# Fitting a helical minibinder to YerC/YecD

A helix that displays aromatic and aliphatic side chains among charged ones poses two chemical problems: a binder must cover the nonpolar surface, and it must leave the neighbouring charges with water or suitable partners. The site considered here, on the bacterial TrpR-related protein YerC/YecD, posed both. Nothing was measured in the laboratory, and all structures and binding outcomes were computed.

Target sequence: MQLSSRKLNKNIEKQVFGLLYQVVNDLKSEDEVTTVMNDILSQTEKLAVAKRLAIAMFLDKGRSYDNIRETLKVSSATIASVQEMIGNPGFQLALRKVKAEEWADQWGEKISNLFKSIKLS

Starting binder: GKEELDAAIEDFLRRVGGFLRRLGNDIMDMLGEVKEYGLSAEETAELARQVAEKHRVEFDALFKEMLELFAAIEEQKAIEAAQ

The binder had 83 residues, so every higher number below belongs to the target. In binder helix 1, Leu20 lay against target Trp103, Ala104 and Trp107, while Ile9, Phe12 and Leu13 met target Phe115. Met66, Leu69, Phe70 and Ile73 of helix 2 also gathered around Phe115. Each variant was made from, and compared with, the best design so far, called the parent sequence.

## 1. Leu20Phe, Gly24Arg and Glu74Asp

Leu20Phe, Gly24Arg and Glu74Asp together were predicted to impair binding severely. In the parent, Leu20 had fitted against both target tryptophans, Gly24 had grazed Ala100 and Trp103, and Glu74 had just reached Ile118. Larger side chains at 20 and 24 may have crowded the target helix, but the variant could not be placed reliably enough to tell.

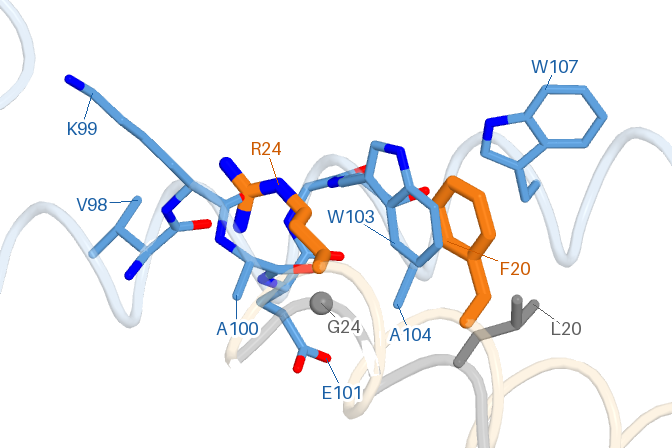
Leu20Phe and Gly24Arg are laid onto the parent's pose near target Ala100, Trp103 and Trp107, with old side chains gray, new ones orange and target residues blue. The close-ups each come from a single predicted structure, whose polar contacts are dashed; some don't hold up in repeat predictions, and the text doesn't count them.

## 2. Gly17Arg and Gly24Ala

Predicted affinity increased with Gly17Arg and Gly24Ala, and both were kept. Gly17 had lacked a steady partner, whereas Arg17 rested on target Gly108 and formed a salt bridge with Glu109. The Ala24 methyl group settled against Ala100 and Trp103, although binder Ile27 lost contact with Trp103. Either substitution could have helped, and replacing glycine also tends to stabilize a helix.

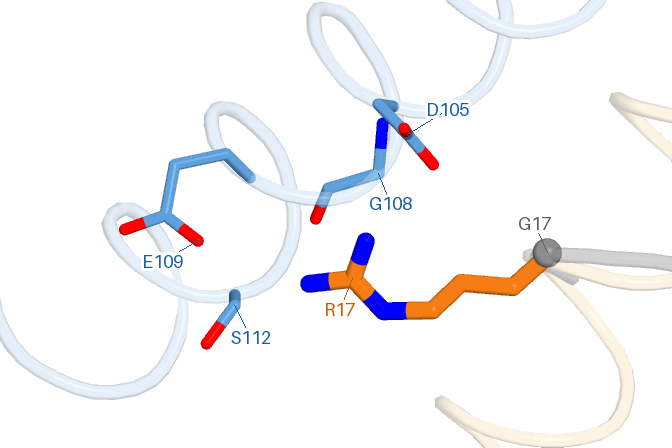
Gly17Arg is shown with target Asp105, Gly108, Glu109 and Ser112.

## 3. Asp6Glu, Phe12Tyr and Leu69Val

The variant carrying Asp6Glu, Phe12Tyr and Leu69Val was a far poorer predicted binder, with no dependable bound structure. Asp6 had paired with target Lys119, and the other two residues had flanked Phe115. A longer acid, an added hydroxyl or a shorter branched chain might each have disturbed this arrangement.

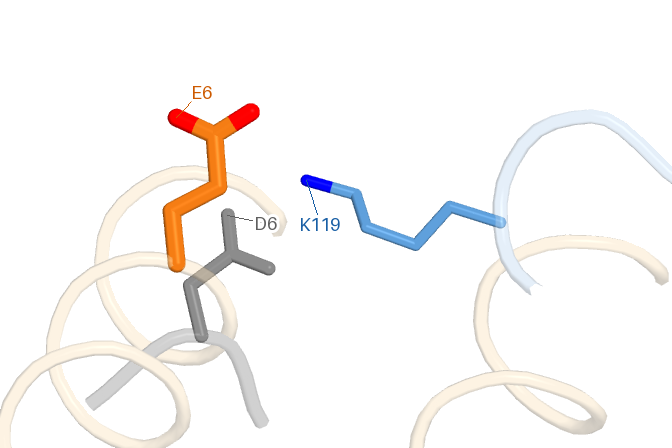
Asp6Glu appears beside target Lys119.

## 4. Asn25Asp and Phe70His

Combining Asn25Asp with Phe70His was predicted to be damaging. Asp25 turned a glancing contact with target Lys97 into a salt bridge, and binder Arg17 shifted toward Glu101. However, His70 touched only Ile118, where phenylalanine had also covered Leu114 and Phe115. The packing lost with the smaller, more polar ring probably outweighed the new charge pairs.

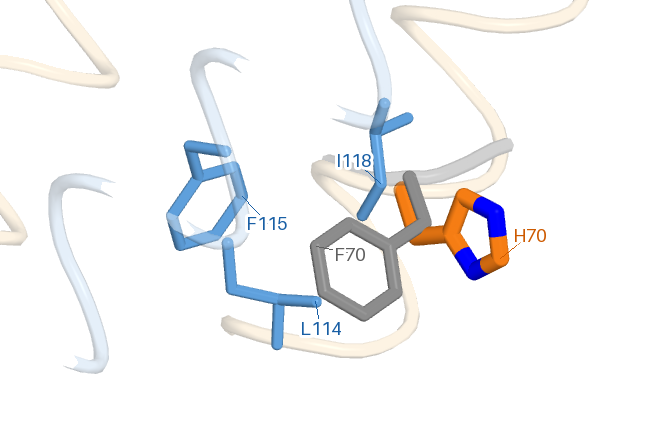
Phe70His is drawn with target Leu114, Phe115 and Ile118.

## 5. Leu20Ile, Phe70Leu and Glu74Asp

With Leu20Ile, Phe70Leu and Glu74Asp, predicted affinity decreased sharply, and no trustworthy complex emerged. The side chains that had faced the target's tryptophans and Phe115 remained nonpolar, and position 74 remained acidic. Preserving chemical class was apparently insufficient, although no single substitution could be blamed.

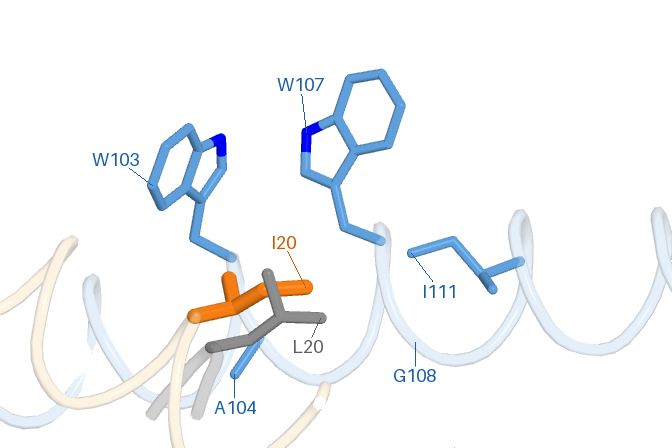
Leu20Ile is shown near target Trp103, Ala104 and Trp107.

## 6. Asn25Arg and Met66Leu

Asn25Arg and Met66Leu were jointly predicted to be very damaging, leaving the binder's placement uncertain. Asn25 had sat near target Lys97, which might repel an arginine. Met66 had leaned on Phe115, where branched leucine might fit less easily than flexible methionine.

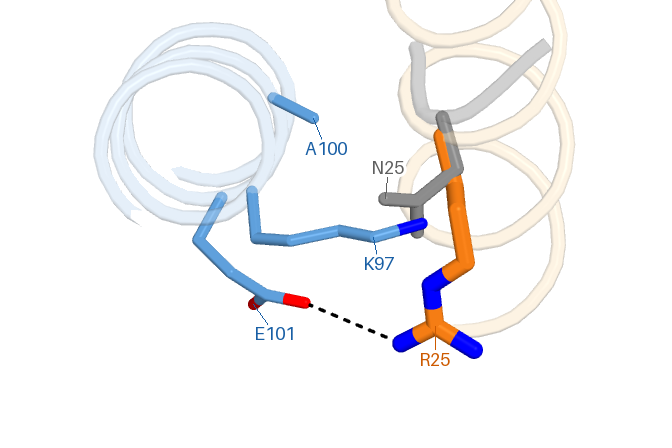
Asn25Arg appears with target Lys97, Ala100 and Glu101.

## 7. Arg21Ser

Arg21Ser alone was predicted to improve binding and entered the parent sequence. A salt bridge from this helix 1 position to target Glu101 became a hydrogen bond. Meanwhile, binder Arg17 left Gly108 to pair with Glu101 and lie against Ala104, and Asn25 gained a hydrogen bond to Lys97. The small serine plausibly made room for Arg17, one turn away, and removed a competing positive charge.

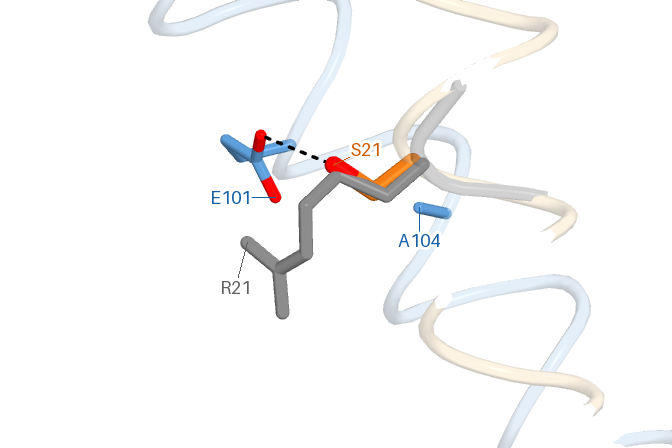
Arg21Ser is drawn beside target Glu101 and Ala104.

## 8. Phe70Leu and Glu74Ile

Phe70Leu with Glu74Ile gave a poorer predicted binder. Leu70 retained target Phe115 and Ile118 but fell short of Leu114, and Ile74 lost the glutamate's marginal contacts. Binder Ile73 also left Ile118, while Lys77 exchanged its hydrogen bonds to Ile118 and Ser121 for one to the Lys119 backbone. These shifts suggested a looser fit along helix 2.

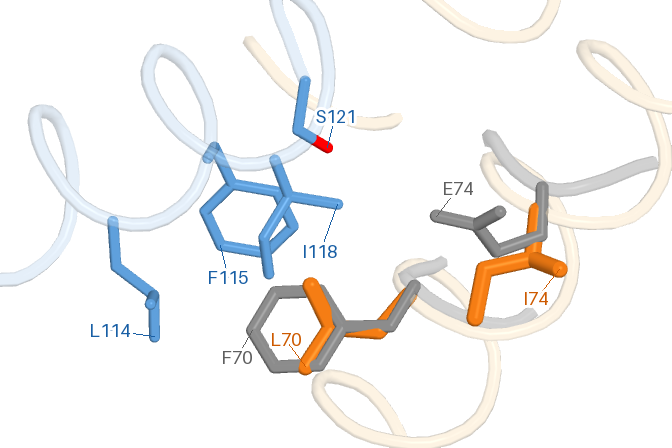
Phe70Leu and Glu74Ile are shown with target Leu114, Phe115, Ile118 and Ser121.

## 9. Arg17Phe and Gly32Ser

Introducing Arg17Phe and Gly32Ser greatly decreased predicted affinity. Phe17 lay against target Asp105 and Gly108 but could not replace the arginine's salt bridges to Glu101 and Asp105. Ser32 gained packing and a hydrogen bond with Arg96, which glycine had only brushed. This was probably poor compensation for putting a nonpolar ring beside two carboxylates.

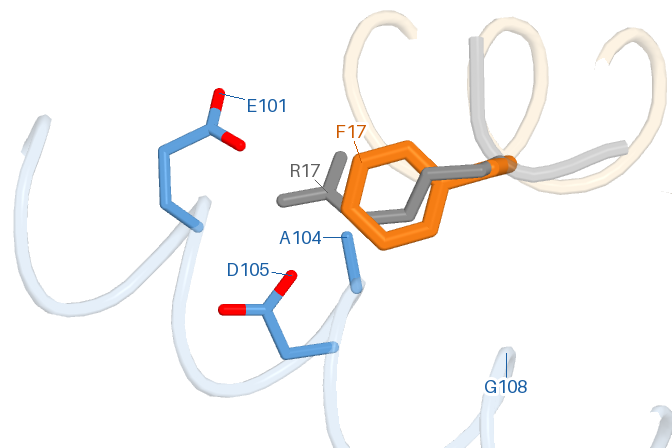
Arg17Phe appears among target Glu101, Ala104, Asp105 and Gly108.

## 10. Leu20Tyr, Gly32Arg and Ile73Met

Leu20Tyr, Gly32Arg and Ile73Met were predicted to impair binding markedly. Tyr20 and Met73 kept their predecessors' partners, but Arg32 brought its positive charge against target Arg96. Binder Asn25 lost a hydrogen bond to Glu101, and Met28 lost contact with Ala100. Charge repulsion and the tyrosine's bulk were both plausible causes.

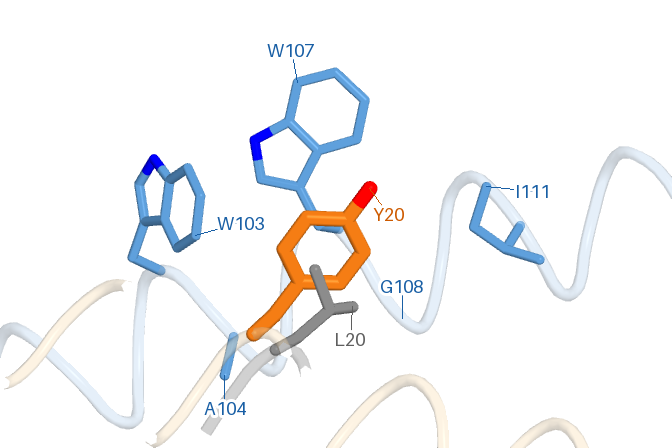
Leu20Tyr is drawn with target Trp103, Ala104 and Trp107.

## 11. Arg17Gln

Predicted affinity decreased with Arg17Gln. Glutamine formed a hydrogen bond to target Asp105 but gave up the salt bridges and the packing along Ala104 and Asp105. Binder Asn25 also lost its bond to Glu101. A neutral polar group thus seemed an incomplete replacement for a long cationic side chain.

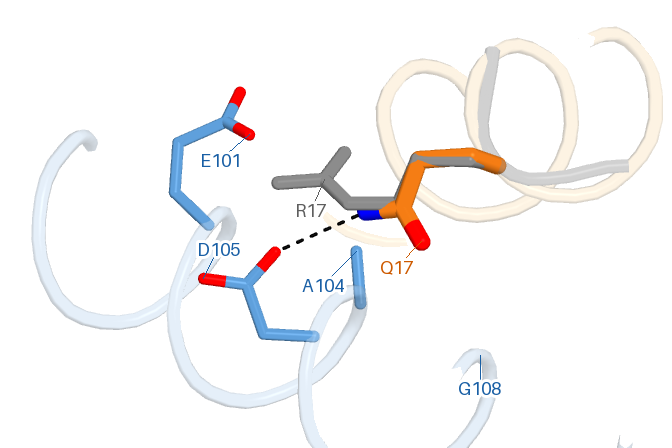
Arg17Gln is shown near target Glu101, Ala104 and Asp105.

## 12. Asn25His and Lys35Ile

Asn25His with Lys35Ile gave a better predicted binder, which became the parent sequence. Asn25 had hydrogen-bonded to target Lys97 and Glu101; histidine kept the bond to Glu101 and laid its ring against Lys97 and Ala100. Ile35 made no lasting contact, where lysine had skimmed Gln92. Histidine's combination of packing and polarity offered an explanation, but its effect was not isolated.

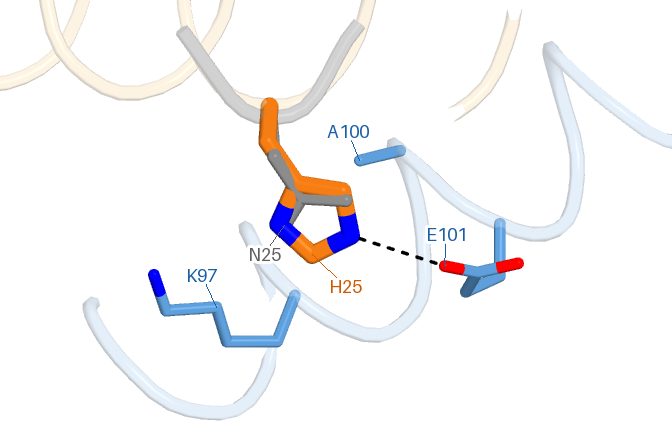
Asn25His appears beside target Lys97, Ala100 and Glu101.

## 13. Val51Ile

Val51Ile was predicted to be tolerated, with essentially no change in binding, and was not retained. Neither side chain at this helix 2 position made steady contact with the target.

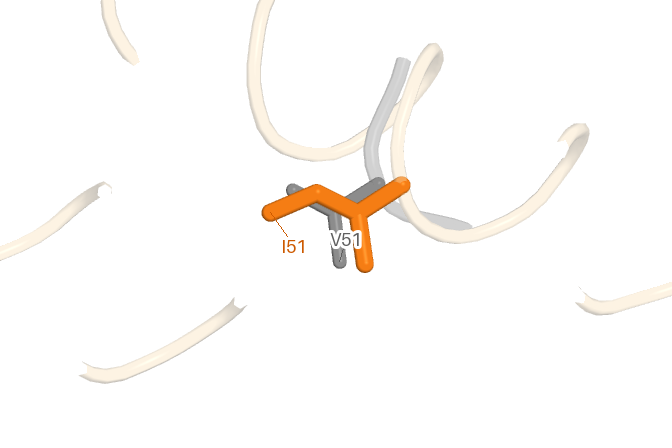
Val51Ile is shown with no target residue close enough to draw.

## 14. Arg17Leu

Arg17Leu by itself was predicted to be highly damaging, and the complex could no longer be modelled with confidence. Leucine could offer neither charge nor side-chain hydrogen bonds to the arginine's partners, target Glu101 and Asp105. That may explain why it fared worse than glutamine had.

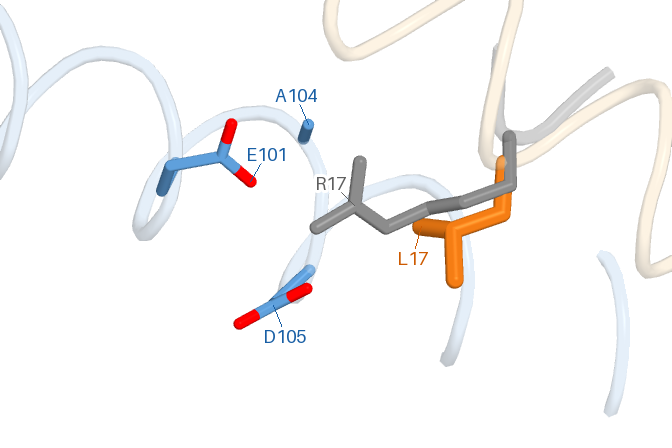
Arg17Leu is drawn with target Glu101, Ala104 and Asp105.

## 15. Leu23Phe

Leu23Phe left predicted affinity about the same, and the parent sequence stood. The ring packed against target Trp103, which leucine had scarcely reached in the parent, while binder Lys77 lost a hydrogen bond to the Ser121 backbone. An added contact did not guarantee a net gain.

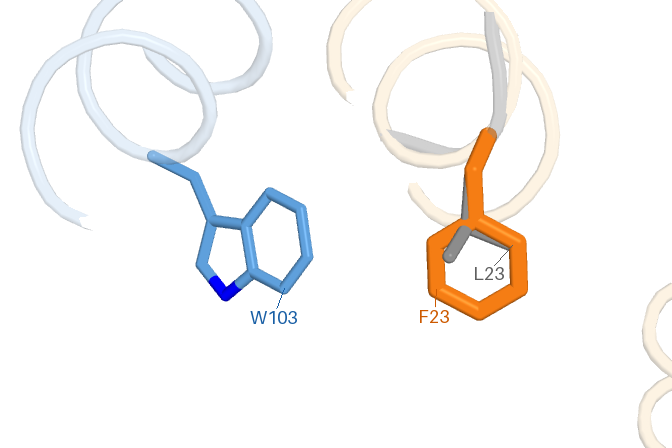
Leu23Phe appears next to target Trp103.

## 16. Glu3Pro, Glu36Lys and Asp60Asn

Glu3Pro, Glu36Lys and Asp60Asn together were predicted to be advantageous and were carried forward. None of these positions steadily touched the target before or after, so contacts did not explain the result. The binder's less negative charge, or proline near the start of helix 1, may have contributed.

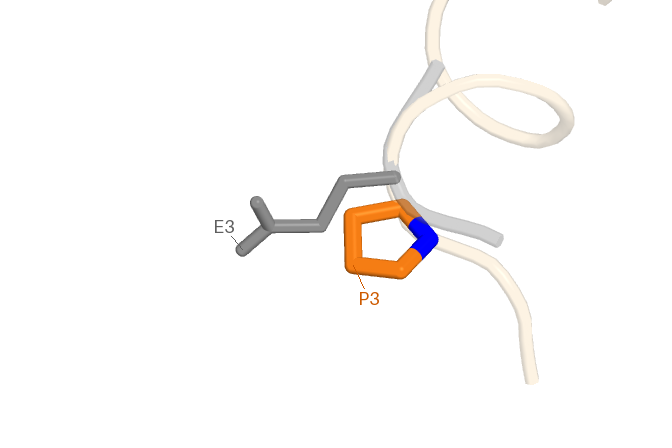
Glu3Pro is shown without target residues, none being near enough to draw.

## 17. Arg17Tyr, Leu20Tyr and Leu69Met

Arg17Tyr, Leu20Tyr and Leu69Met produced a much poorer predicted binder with no reliable placement. The substitutions removed the charge facing target Glu101 and Asp105, enlarged the residue facing the tryptophans, and reshaped a neighbour of Phe115. Their separate costs could not be determined.

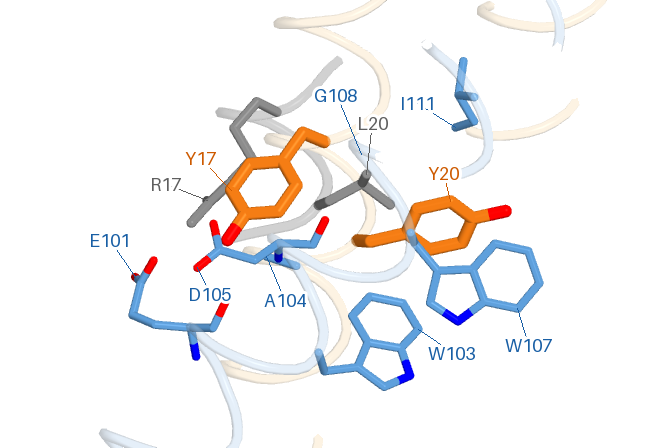
Arg17Tyr and Leu20Tyr are laid onto the parent's pose near target Glu101, Trp103, Asp105 and Trp107.

## 18. Leu20Pro

Leu20Pro caused a steep decrease in predicted affinity, and no convincing bound arrangement was found. Proline lacks the backbone amide hydrogen needed in mid-helix. It probably distorted helix 1 as well as removing leucine's contacts with target Trp103, Ala104 and Trp107.

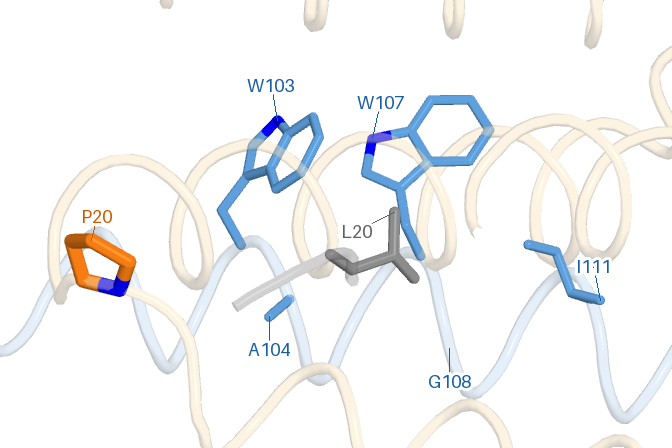
Leu20Pro is overlaid on the parent's pose beside target Trp103, Ala104 and Trp107.

## 19. Met66Pro and Glu74Trp

The pair Met66Pro and Glu74Trp was predicted to impair binding greatly. Pro66 lost methionine's contact with target Phe115, and Trp74 found no steady partner where glutamate had grazed Ile118 and Ser121. Binder Phe70 also lost Leu114, and Ile73 lost Phe115 and Lys119, consistent with proline disturbing helix 2.

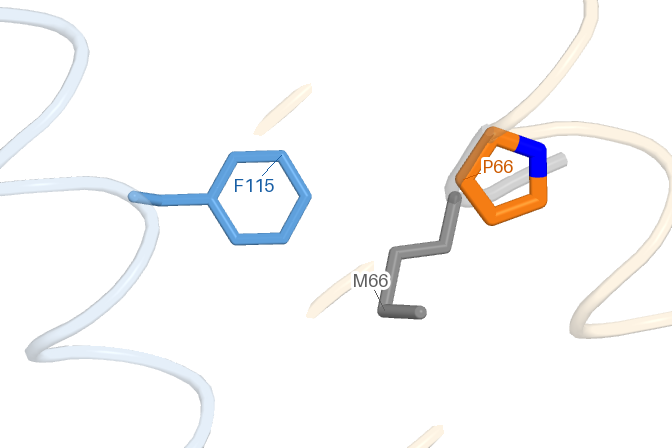
Met66Pro is drawn with target Phe115.

## The final design and what the target favors

The best design was variant 16, a far better predicted binder than the start, with a confidently modelled interface. It carried Glu3Pro, Gly17Arg, Arg21Ser, Gly24Ala, Asn25His, Lys35Ile, Glu36Lys and Asp60Asn.

Final binder: GKPELDAAIEDFLRRVRGFLSRLAHDIMDMLGEVIKYGLSAEETAELARQVAEKHRVEFNALFKEMLELFAAIEEQKAIEAAQ

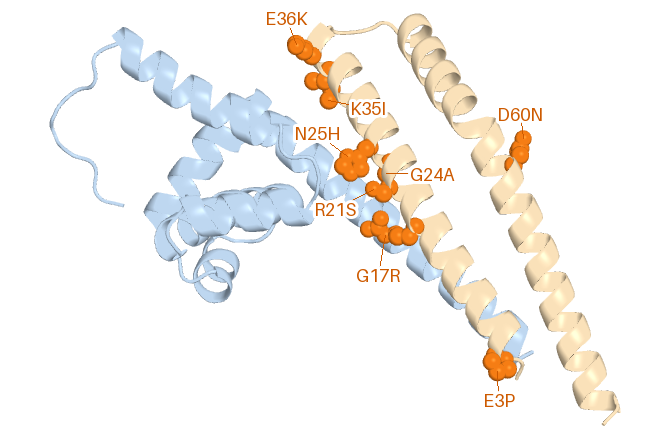
The final complex is shown with the target pale blue, the binder pale orange and the side chains that differ from the start as orange spheres.

The predictions favored preserving two nonpolar patches. Binder Leu20 met target Trp103 and Trp107, with the small Ala24 and flexible Met28 extending the contact over Ala100. Binder Ile9, Phe12, Leu13, Met66, Leu69, Phe70 and Ile73 surrounded target Phe115, and phenylalanine at 70 reached Leu114 where histidine and leucine did not. Most evidence for these patches came from contacts and combined substitutions, so individual preferences remained inferences.

The clearest polar preferences were for arginine at binder position 17, facing target Glu101 and Asp105, and serine over a second arginine at 21. Histidine at 25 supplied both packing and a hydrogen bond. At the edges, binder Asp6 and Asp29 paired with target Lys119 and Lys97, and Lys77 hydrogen-bonded to the target's C-terminal end.

The predictions argued against uncharged residues at binder position 17, especially nonpolar ones, and against proline within the contacting stretches of helix. More tentatively, they disfavored replacing Leu20, shrinking Phe70, or placing arginine beside target Arg96 or Lys97.